An antibody against ribosomal protein eL31: working through one binding site, replacement by replacement

The target is large ribosomal subunit protein eL31 from Nanoarchaeota, and the binder is an antibody Fv with a heavy and a light chain. The site poses a mixed chemical problem. Greasy side chains lie beside acids and bases, so a binder has to cover the greasy surface while giving the charges suitable partners. Structures and outcomes alike are computed, not measured: the interfaces are model-built, and the effects on binding are predictions drawn from them. Whether any of these designs really binds is unknown.

Target sequence: MPEETQLVQTENVQQNQQVQQTQENVEKKESIQEFHIKINIRKWILKTPLKRRAKKAAKIIREIIMKRYKSKNVLLSVRLNNYIWSRGIKKPPTKYNLKIIKKEDKIFVDIDE

Starting design: VH: EVKLLESGPGLVQPSQTLSLTCTVSGFSKTGYLDSWVRQPPGKGLEWIAAIKYNEEILYNSALKSRLSINRDTSKSQVFLKMNSLQTEDTAIYFCTRREPGEKESYWGPGTMVTVSS VL: DIQMTQSPPSLSASLGDKVTITCQASQDIEMSLAWYQQKPGKAPRQLIRYVSNLQLGTPSRFSGSGSGRDFSFSISNVASEDIASYYCLQWIDGYTFGAGTKLEIK

The two are predicted to dock like this:
């Protein structure tokens, strides 16, 4: 795991859900957790041929998130994908501020701005 | 505690240029989203301009040709310029700031701008 | 450009009612949808972000749901302090508020 990752987590989702819904079968209610993390993927990108770097960046980000949150159901937002490709194929951004929205087994990853 | 305050001319004439300043006081982290939002009297909210933490600028497409947003980080100020004012530009103008990773966004109280001959 | 169609434009409710406001986006906005409250004479305040995530200080009687293009915001057990205008906001491409819904108490 990258040491440069700065994890900023907001526990407000847990606060609301823990008090109201302890999963006592009152009602099926979607629980949502929200996290803010910073990642740097430079080390992996430098190993990748120039013409594949933007595509690889998206793959690396997905893999980092899958491992961190133990889920394979990870969707990168359109906004995040646009950011990954914003500087062309050969020079994708390597530092990311990410917003993670985890809803049961589904993870939505957005750029946090 | 972060506080925002808008200042502007109040009354302006059609065709003139509006200049607004948002002054931010209190501690603020580096990297923030600054925006201008307006509200005509009795009407809804309209997002008009933003500067993202990475300095990318976004404008409301209908107003883009008349708008300029910038900021001076050393003075903690955000500026909005709007050319060729029309009476339909009469509104309360708010500035707002959001910081990545924070739970809060901050809003100023708004400043009324009346465009009338 | 993305249009946000919010309805209804106004609501009248009794204390304790449940009310629902809807927003429809002109195209898929994924989960980039927030709900704002603006009390008379005040600046707006974000209540919900990412469709259903209640922000700090938002009472649990507020809720949001939806995805893609169709979204709903509900207030259960309406109270007098809920007198306000409510707006959806999308941020997937630029920023667009819905036209707003004014909530009044009978």
């Amino acid at each position: 795991m990258p040491e440069e990752t700065q994890l900023v987590q907001t526990e407000n989702v847990q606060q609301n859900q823990q008090v109201q819904q302890t999963q006592e079968n009152v009602e099926k209610k979607e629980s949502i957790q929200e996290f803010h993390i910073k990642i740097n993927i430079r080390k992996w990108i430098l190993k990748t041929p120039l013409k594949r770097r933007a595509k690889k960046a998206a793959k690396i980000i997905r893999e980092i998130i899958m491992k961190r949150y133990k889920s394979k159901n990870v969707l990168l937002s359109v906004r995040l994908n646009n950011y990954i490709w914003s500087r062309g194929i050969k020079k994708p951004p390597t530092k990311y501020n990410l917003k993670i929205i985890k809803k049961e087994d589904k993870i939505f990853v957005d750029i946090d701005e | 505690e972060v506080k925002l305050l808008e200042s502007g001319p109040g009354l302006v004439q059609p065709s003139q240029t509006l200049s607004l300043t948002c002054t931010v006081s209190g501690f603020s982290k580096t990297g923030y989203l600054d925006s201008w939002v307006r509200q005509p009297p009795g009407k809804g909210l309209e997002w008009i301009a933003a500067i993202k933490y990475n300095e990318e600028i976004l404008y409301n497409s209908a107003l883009k040709s008349r708008l300029s947003i910038n900021r001076d980080t050393s003075k903690s100020q955000v500026f909005l310029k709007m050319n060729s004012l029309q009476t339909e530009d009469t509104a309360i103008y708010f500035c707002t700031r959001r910081e990545p990773g924070e739970k809060e966004s901050y809003w100023g109280p708004g400043t009324m701008v009346t465009v009338s001959s | 450009d993305i249009q946000m169609t919010q309805s209804p434009p106004s609501l009248s409710a009794s204390l304790g009612d449940k009310v629902t406001i809807t927003c429809q986006a002109s195209q898929d906005i994924e989960m980039s949808l927030a709900w704002y409250q603006q009390k008379p004479g005040k600046a707006p305040r974000q209540l919900i972000r990412y469709v259903s995530n209640l922000q700090l200080g938002t009472p649990s009687r507020f809720s949001g749901s939806g995805s893609g293009r169709d979204f709903s915001f509900s207030i259960s057990n309406v109270a007098s302090e809920d007198i306000a205008s409510y707006y959806c906001l999308q941020w997937i491409d630029g920023y667009t508020f819905g036209a707003g819904t004014k909530l009044e108490i009978k």

Numbering runs sequentially along each chain. At the outset, the heavy chain faces target residues K99, D112 and E113, while the light chain covers S77, V78, F108 and their neighbours. Each round changes the working design, the best found up to that point, and is compared with it.

1. Q: Heavy K52F and light E30Q are made together. Heavy K52 forms a salt bridge with target E113 and has a like charge, target R79, close by. Light E30 lies against target S77, V78 and F108, and its side chain hydrogen-bonds to the backbone of V78. How would you characterise the predicted impact of K52F + E30Q on the bound state?
A: The bound state is predicted to be strongly destabilised, and the working design stays as it was. The model settles on no placement it trusts, so the new contacts cannot be read. One likely factor is that phenylalanine has no charge to offer E113, but the round cannot separate the two replacements.

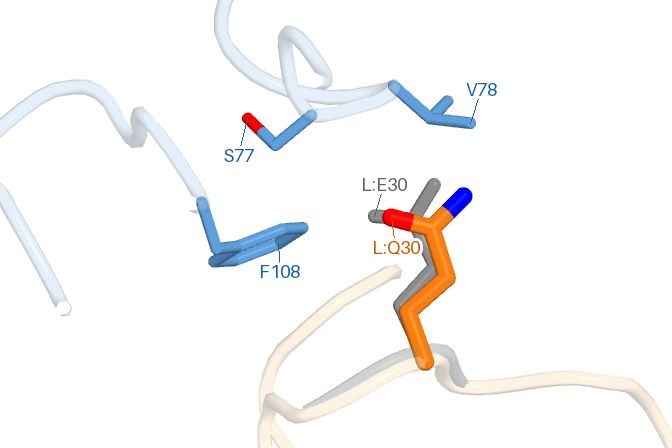
Light E30Q, laid onto the earlier design's pose, with the old side chain gray, the new one orange and target residues S77, V78 and F108 blue. Here and below, any dashes link polar atoms that lie close in one sampled model; some don't hold up in repeat predictions, and the text doesn't count them.

2. Q: Light Y50M and light S52Q are made together. Light Y50 touches target K99, I101, F108 and D110, and hydrogen-bonds to D110. Light S52 only grazes target I32. Does the Y50M + S52Q variant still hold onto the target as well as before, by prediction?
A: No, it is predicted to hold on far less well, and neither replacement is kept. Again the modelled placement is too uncertain to read. Methionine is greasy but has neither tyrosine's ring nor its hydroxyl, which may be part of the loss.

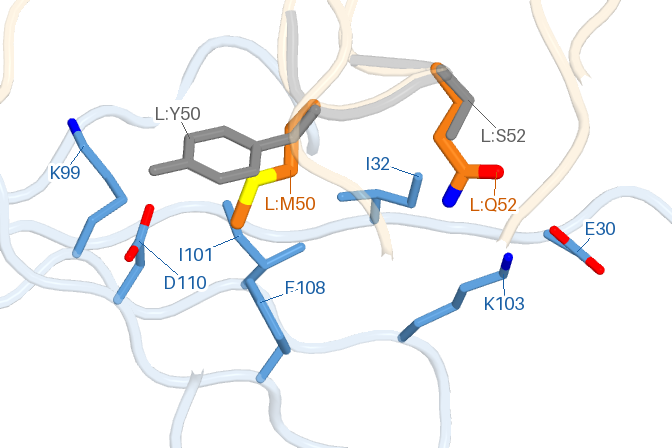
Light Y50M and S52Q, laid onto the earlier design's pose, with target residues E30, I32, K99, I101, K103, F108 and D110.

3. Q: Light S32V is made alone. Light S32 has only slight contact with target R79 and D110. Is S32V a predicted upgrade over the working design for binding?
A: No, it's a predicted downgrade, a plain one, and serine stays. V32 now rests against target F108, and the backbone of light W91 gains a hydrogen bond to R79. These are gains, so the contacts don't explain the result.

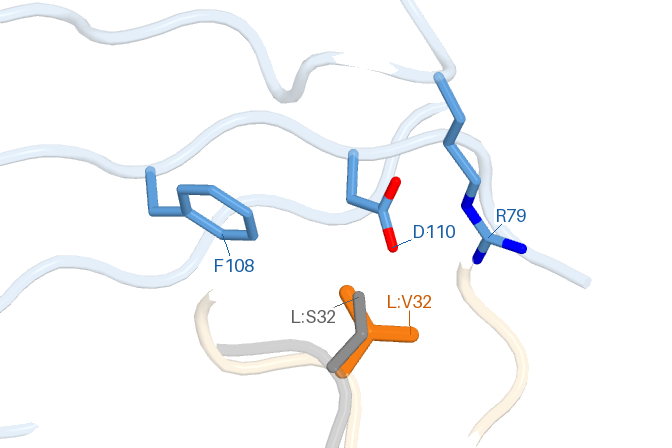
Light S32V, with target residues R79, F108 and D110.

4. Q: Light E30Q returns, now with light I92A. Light E30 has the contacts described in round 1, and light I92 touches target R79. How would you characterise the predicted impact of E30Q + I92A on the bound state?
A: The bound state is predicted to be stabilised, by a plain margin, and both replacements enter the working design. Q30 keeps its old neighbours, adds target L75, and hydrogen-bonds through its side chain to the backbones of L76 and V78. A92 touches V78 and shares a backbone-to-backbone hydrogen bond with R79. The pose shifts: heavy R98 gives up a salt bridge with D112 and leans on E113, while light W91 gains a hydrogen bond to D110. Glutamine can hydrogen-bond without placing a charge among greasy neighbours, which may help, but the credit cannot be divided.

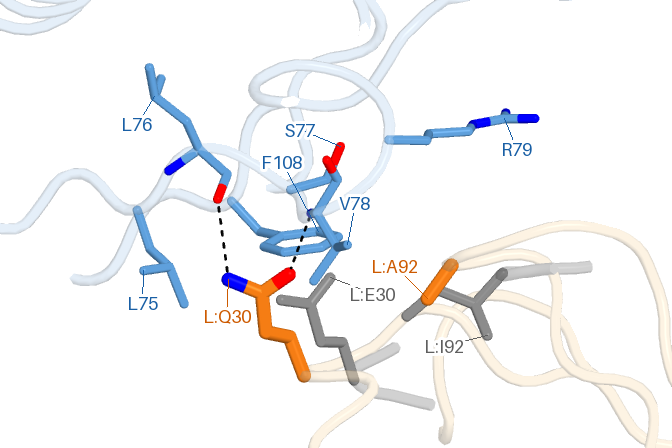
Light E30Q and I92A, with target residues L75, L76, S77, V78, R79 and F108.

5. Q: Light S52G is made alone. Light S52 has slight contact with target E30 and I32. Does the S52G variant still hold onto the target as well as before, by prediction?
A: Yes, just as well: the predicted difference is negligible, and the working design keeps serine. G52 still grazes I32. The pose shifts, heavy R98 regains its salt bridge with D112, and light Q30 loses its contact with V78. Probably serine has too little contact here for its loss to matter much.

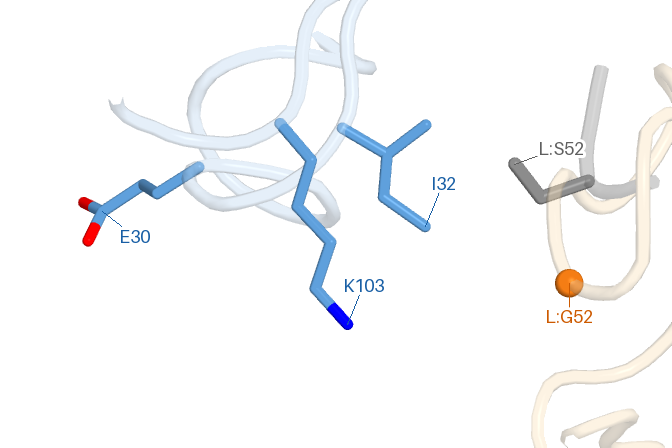
Light S52G, with target residues E30, I32 and K103.

6. Q: Light Q30E and light Y50R are made together. Light Q30 touches target L75, S77, V78 and F108, with side-chain hydrogen bonds to the backbones of L76 and V78. Light Y50 touches K99, I101, F108 and D110, with a hydrogen bond to D110. Is Q30E + Y50R a predicted upgrade over the working design for binding?
A: No, it's a large predicted downgrade, and neither replacement is kept. The model cannot place this variant with confidence. Arginine gives up the aromatic ring and brings a positive charge towards K99, a plausible source of trouble, though Q30E may share the blame.

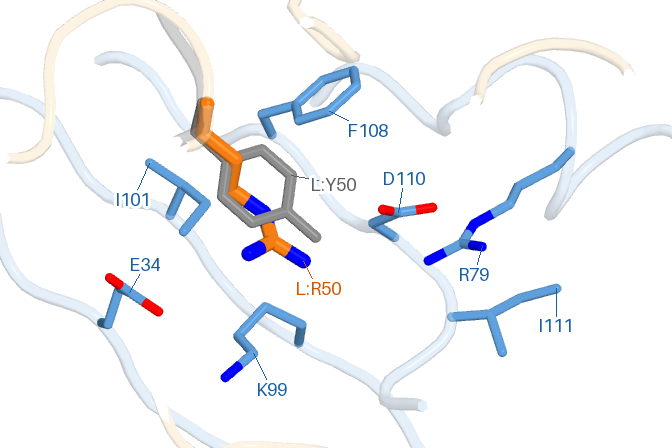
Light Y50R, laid onto the earlier design's pose, with target residues E34, R79, K99, I101, F108, D110 and I111.

7. Q: Light N53I is made alone. Light N53 touches target I32 and hydrogen-bonds to target E34. How would you characterise the predicted impact of N53I on the bound state?
A: The bound state is predicted to be stabilised, again plainly, and I53 joins the working design. The hydrogen bond to E34 disappears, but I53 keeps I32 and adds I101. The likely reason is that a greasy side chain suits two greasy neighbours. As the only replacement, it earns the credit.

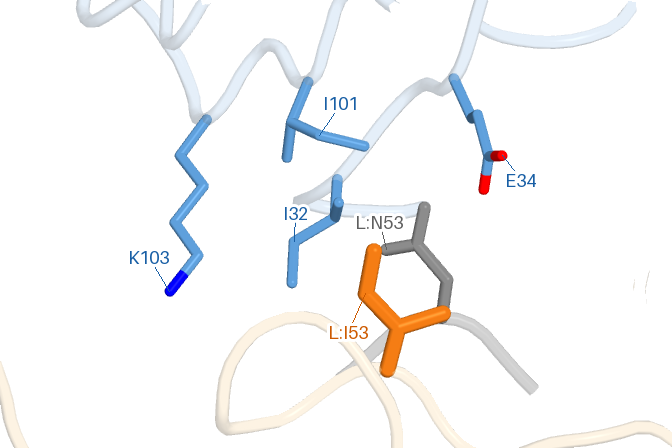
Light N53I, with target residues I32, E34, I101 and K103.

8. Q: Light D93N is made alone. Light D93 comes only lightly near target N82. Does the D93N variant still hold onto the target as well as before, by prediction?
A: Yes, just as well: it is predicted to be about level, and the working design keeps aspartate. N93 has the same slight contact with N82, while heavy R98 moves close to target K99, a like charge. A side chain with so little contact probably has little influence.

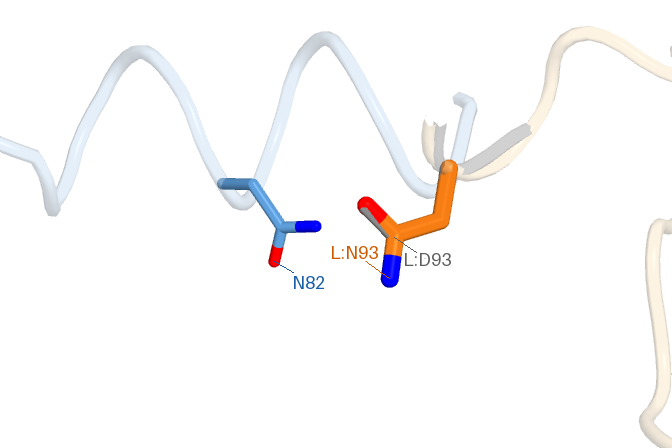
Light D93N, with the old binder laid onto the new pose and target residue N82.

9. Q: Light Y50L and light Y95F are made together. Light Y50 has the same contacts as in round 6, including the hydrogen bond to D110. Light Y95 is lightly in touch with target R79 and E113. Is Y50L + Y95F a predicted upgrade over the working design for binding?
A: No, it's a large predicted downgrade, and both tyrosines stay. No trustworthy placement emerges. Leucine, though greasy, has no ring and no hydroxyl for D110, which may contribute. The effect of Y95F cannot be told apart.

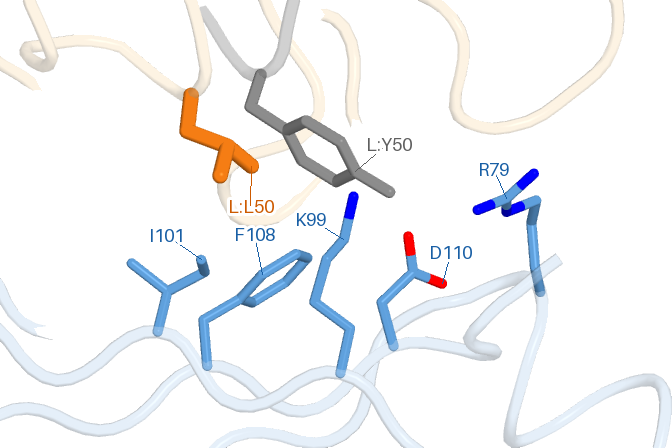
Light Y50L, with target residues R79, K99, I101, F108 and D110.

10. Q: Heavy R98N and light R49Y are made together. Heavy R98 leans on target E113, and light R49 forms a salt bridge with target E34. How would you characterise the predicted impact of R98N + R49Y on the bound state?
A: The bound state is predicted to be strongly destabilised, and both arginines stay. N98 has no lasting contact with the target, and Y49 offers E34 a hydrogen bond in place of a salt bridge. Heavy E99 pairs with R79 but also crowds E113, a like charge, and the backbone of heavy G101 loses its hydrogen bond to D112. Removing two positive charges from an acidic neighbourhood is a likely cause, with the shares unknown.

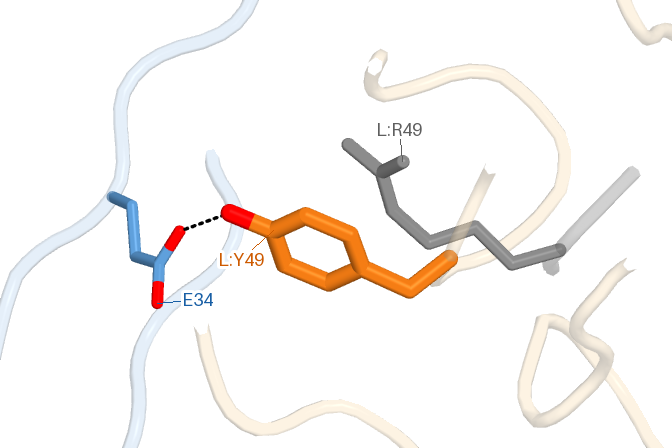
Light R49Y, with target residue E34.

11. Q: Heavy K52S and light A92V are made together. Heavy K52 forms its salt bridge with target E113. Light A92 touches target V78 and shares a backbone hydrogen bond with R79. Does the K52S + A92V variant still hold onto the target as well as before, by prediction?
A: No, it is predicted to hold on far less well, and the working design is unchanged. Heavy S52 merely skims E113. V92 keeps V78 but loses the bond with R79, and light Q30 loses its hydrogen bond to the backbone of L76. Serine is uncharged and cannot replace the salt bridge, a probable part of the loss.

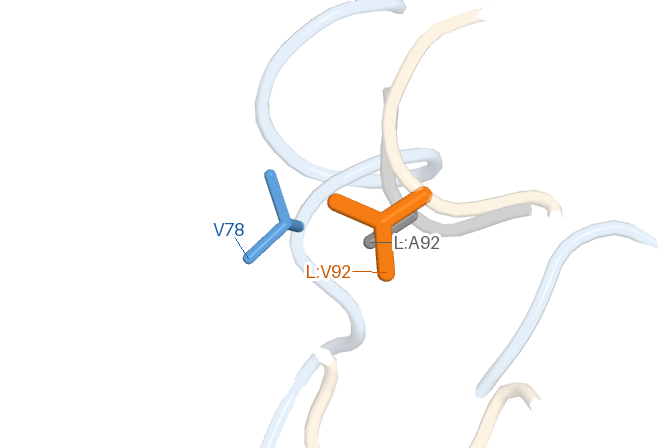
Light A92V, with target residue V78.

12. Q: Light S52A is made alone. In the present working design, light S52 hydrogen-bonds to target K103. Is S52A a predicted upgrade over the working design for binding?
A: No, it's a predicted downgrade, a plain one, and serine stays. A52 has only slight contact with I32, the pose shifts, and heavy R98 comes close to K99, a like charge. Alanine's side chain cannot hydrogen-bond, so losing the link to K103 is the likely reason.

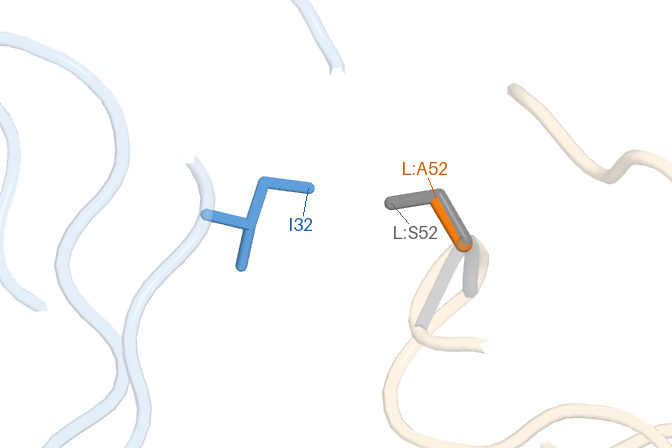
Light S52A, with the old binder laid onto the new pose and target residue I32.

13. Q: Light Y50W is made alone. Light Y50 still touches target K99, I101, F108 and D110, and hydrogen-bonds to D110. How would you characterise the predicted impact of Y50W on the bound state?
A: The bound state is predicted to be strongly destabilised, and tyrosine stays. The model offers no reliable placement, but with a single replacement the loss belongs to it. Tryptophan is aromatic yet larger, and it lacks tyrosine's hydroxyl; either difference could matter.

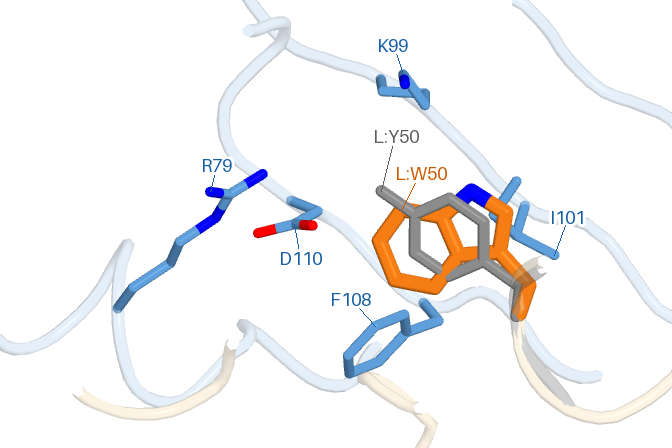
Light Y50W, laid onto the earlier design's pose, with target residues R79, K99, I101, F108 and D110.

14. Q: Light Q30E and light A92F are made together. Light Q30 touches target L75, S77 and F108 and hydrogen-bonds to the backbones of L76 and V78. Light A92 touches V78 and shares its backbone bond with R79. Does the Q30E + A92F variant still hold onto the target as well as before, by prediction?
A: No, it is predicted to hold on far less well, and neither replacement is kept. E30 touches V78 and F108 and keeps the bond to V78's backbone, but loses the one to L76. F92 touches V78 without the bond to R79. In the shifted pose, heavy R98 regains D112 but leaves E113 and nears K99, while light W91 loses its hydrogen bond to D110. Phenylalanine is much larger than alanine and may not fit well, though E30 may also contribute.

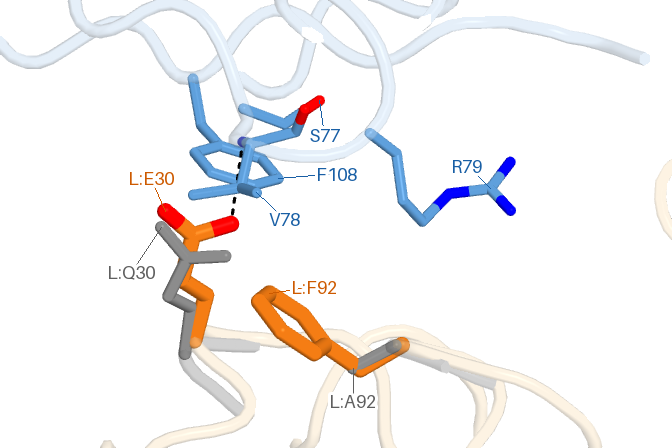
Light Q30E and A92F, with the old binder laid onto the new pose and target residues S77, V78, R79 and F108.

15. Q: Light Q30V and light S32T are made together. Light Q30 has the contacts given in round 14, and light S32 grazes target S77 and F108. Is Q30V + S32T a predicted upgrade over the working design for binding?
A: No, it's a large predicted downgrade, and the working design stands. V30 touches only F108, T32 also rests on F108, and heavy R98 loses its contact with E113. Valine's side chain cannot make glutamine's hydrogen bonds, a likely factor, though S32T may add to the loss.

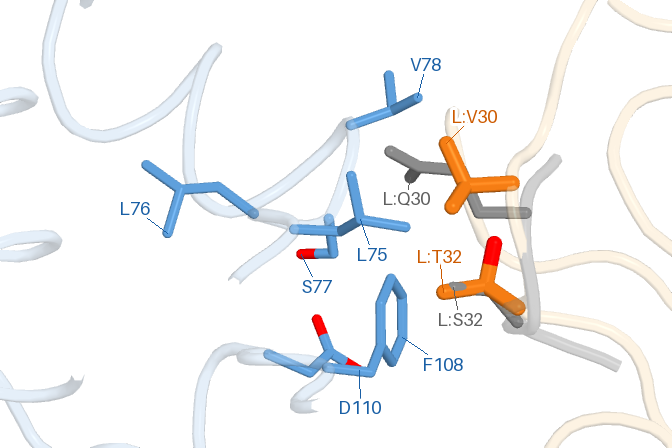
Light Q30V and S32T, with target residues L75, L76, S77, V78, F108 and D110.

16. Q: Light R49I and light S52F are made together. Light R49 forms a salt bridge with target E34, and light S52 hydrogen-bonds to target K103. How would you characterise the predicted impact of R49I + S52F on the bound state?
A: The bound state is predicted to be destabilised, plainly though not drastically, and both old residues stay. I49 has no steady contact, while F52 lies against I32 and K103. Isoleucine carries no charge to pair with E34, which probably costs something, but the two effects remain tangled.

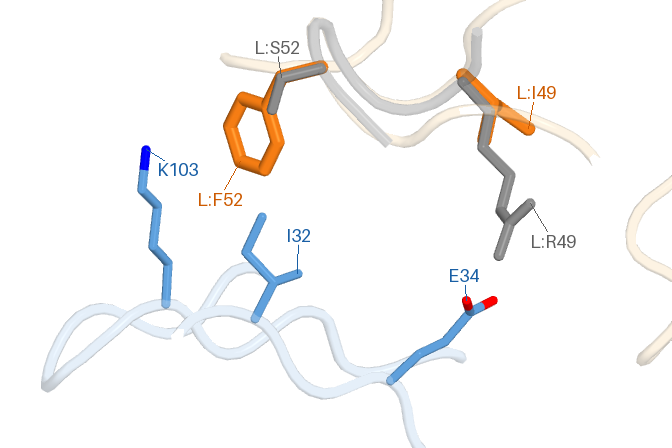
Light S52F and R49I, with target residues I32, E34 and K103.

17. Q: Heavy P100I and light M31L are made together. Heavy P100 is only lightly in touch with target D112, and light M31 rests on target F108. Does the P100I + M31L variant still hold onto the target as well as before, by prediction?
A: Yes, and even better: the predicted gain is plain, and both replacements join the working design. I100 touches N97 and D112, while L31 keeps F108. Heavy K103 now reaches target E34, heavy Y53 loses E113, and heavy R98 comes close to K99. Isoleucine's larger side chain may explain the added contact at position 100, but the credit is shared.

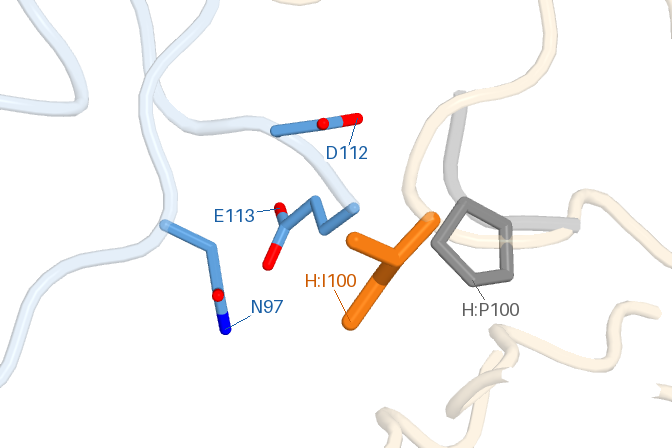
Heavy P100I, with target residues N97, D112 and E113.

18. Q: Heavy G101K and light S32Y are made together. The backbone of heavy G101 hydrogen-bonds to target D112, and light S32 grazes target S77 and F108. Is G101K + S32Y a predicted upgrade over the working design for binding?
A: No, it's a large predicted downgrade, and neither replacement is kept. Y32 touches S77, V78, R79, F108 and D110, with hydrogen bonds to S77 and D110. Heavy I100 reaches E113, and heavy E102 pairs with K99. Against this, K101 loses the bond to D112 and only skims H36, while heavy K52 and R98 no longer rest against E113. Those losses may outweigh the gains, but the contacts do not settle it.

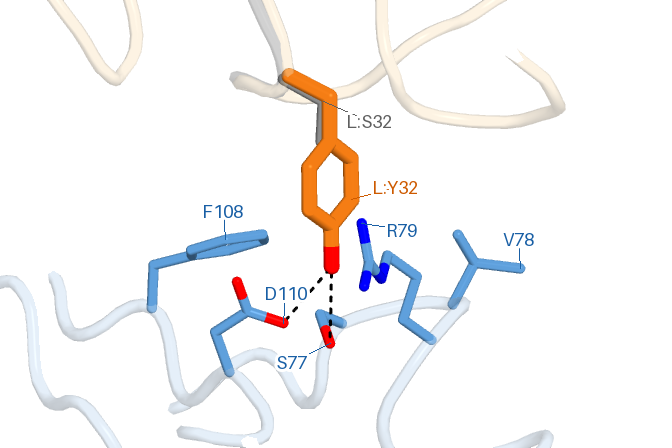
Light S32Y, with the old binder laid onto the new pose and target residues S77, V78, R79, F108 and D110.

The overall best is therefore the working design from round 17, carrying light E30Q, I92A, N53I and M31L plus heavy P100I. It is predicted to bind far better than the starting design.

Final design: VH: EVKLLESGPGLVQPSQTLSLTCTVSGFSKTGYLDSWVRQPPGKGLEWIAAIKYNEEILYNSALKSRLSINRDTSKSQVFLKMNSLQTEDTAIYFCTRREIGEKESYWGPGTMVTVSS VL: DIQMTQSPPSLSASLGDKVTITCQASQDIQLSLAWYQQKPGKAPRQLIRYVSILQLGTPSRFSGSGSGRDFSFSISNVASEDIASYYCLQWADGYTFGAGTKLEIK

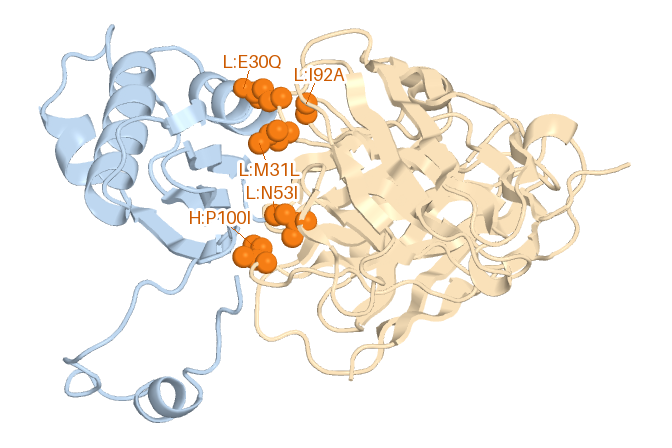
The whole final complex, with the target pale blue, the binder pale orange and the side chains that differ from the start as orange spheres.

What does this target want from a binder? The predictions favor tyrosine at light 50, beside K99, I101, F108 and D110. Methionine, arginine, leucine and tryptophan all fare far worse there, though only tryptophan is tried alone. At light 30 they favor glutamine, a neutral side chain that can hydrogen-bond to the backbones of L76 and V78. Returning to glutamate or moving to valine goes badly, always with a second replacement present.

Greasy side chains are favored where the target is greasy. Isoleucine at light 53, against I32 and I101, is the clearest case because it is tested alone. Leucine at light 31, against F108, and isoleucine at heavy 100, by N97 and D112, arrive together and share their credit.

Positive charge is favored opposite the acids: lysine at heavy 52 for E113 and arginine at light 49 for E34. Every replacement that removes either charge is predicted to do worse, but always in company. Heavy R98 is less certain, since its partners change from pose to pose.

Small residues have their place too. Alanine at light 92 accompanies a gain, and the larger valine and phenylalanine accompany large losses. Serine looks best kept at light 32, where valine alone does worse, and at light 52 once it bonds to K103; glycine there is neutral before that bond appears. Glycine at heavy 101 is worth keeping for its backbone bond to D112, though its one replacement is paired. Light 93 seems tolerant.

The predictions advise against removing charges that face E34 or E113, swapping away the tyrosine at light 50, and counting new contacts as proof of improvement.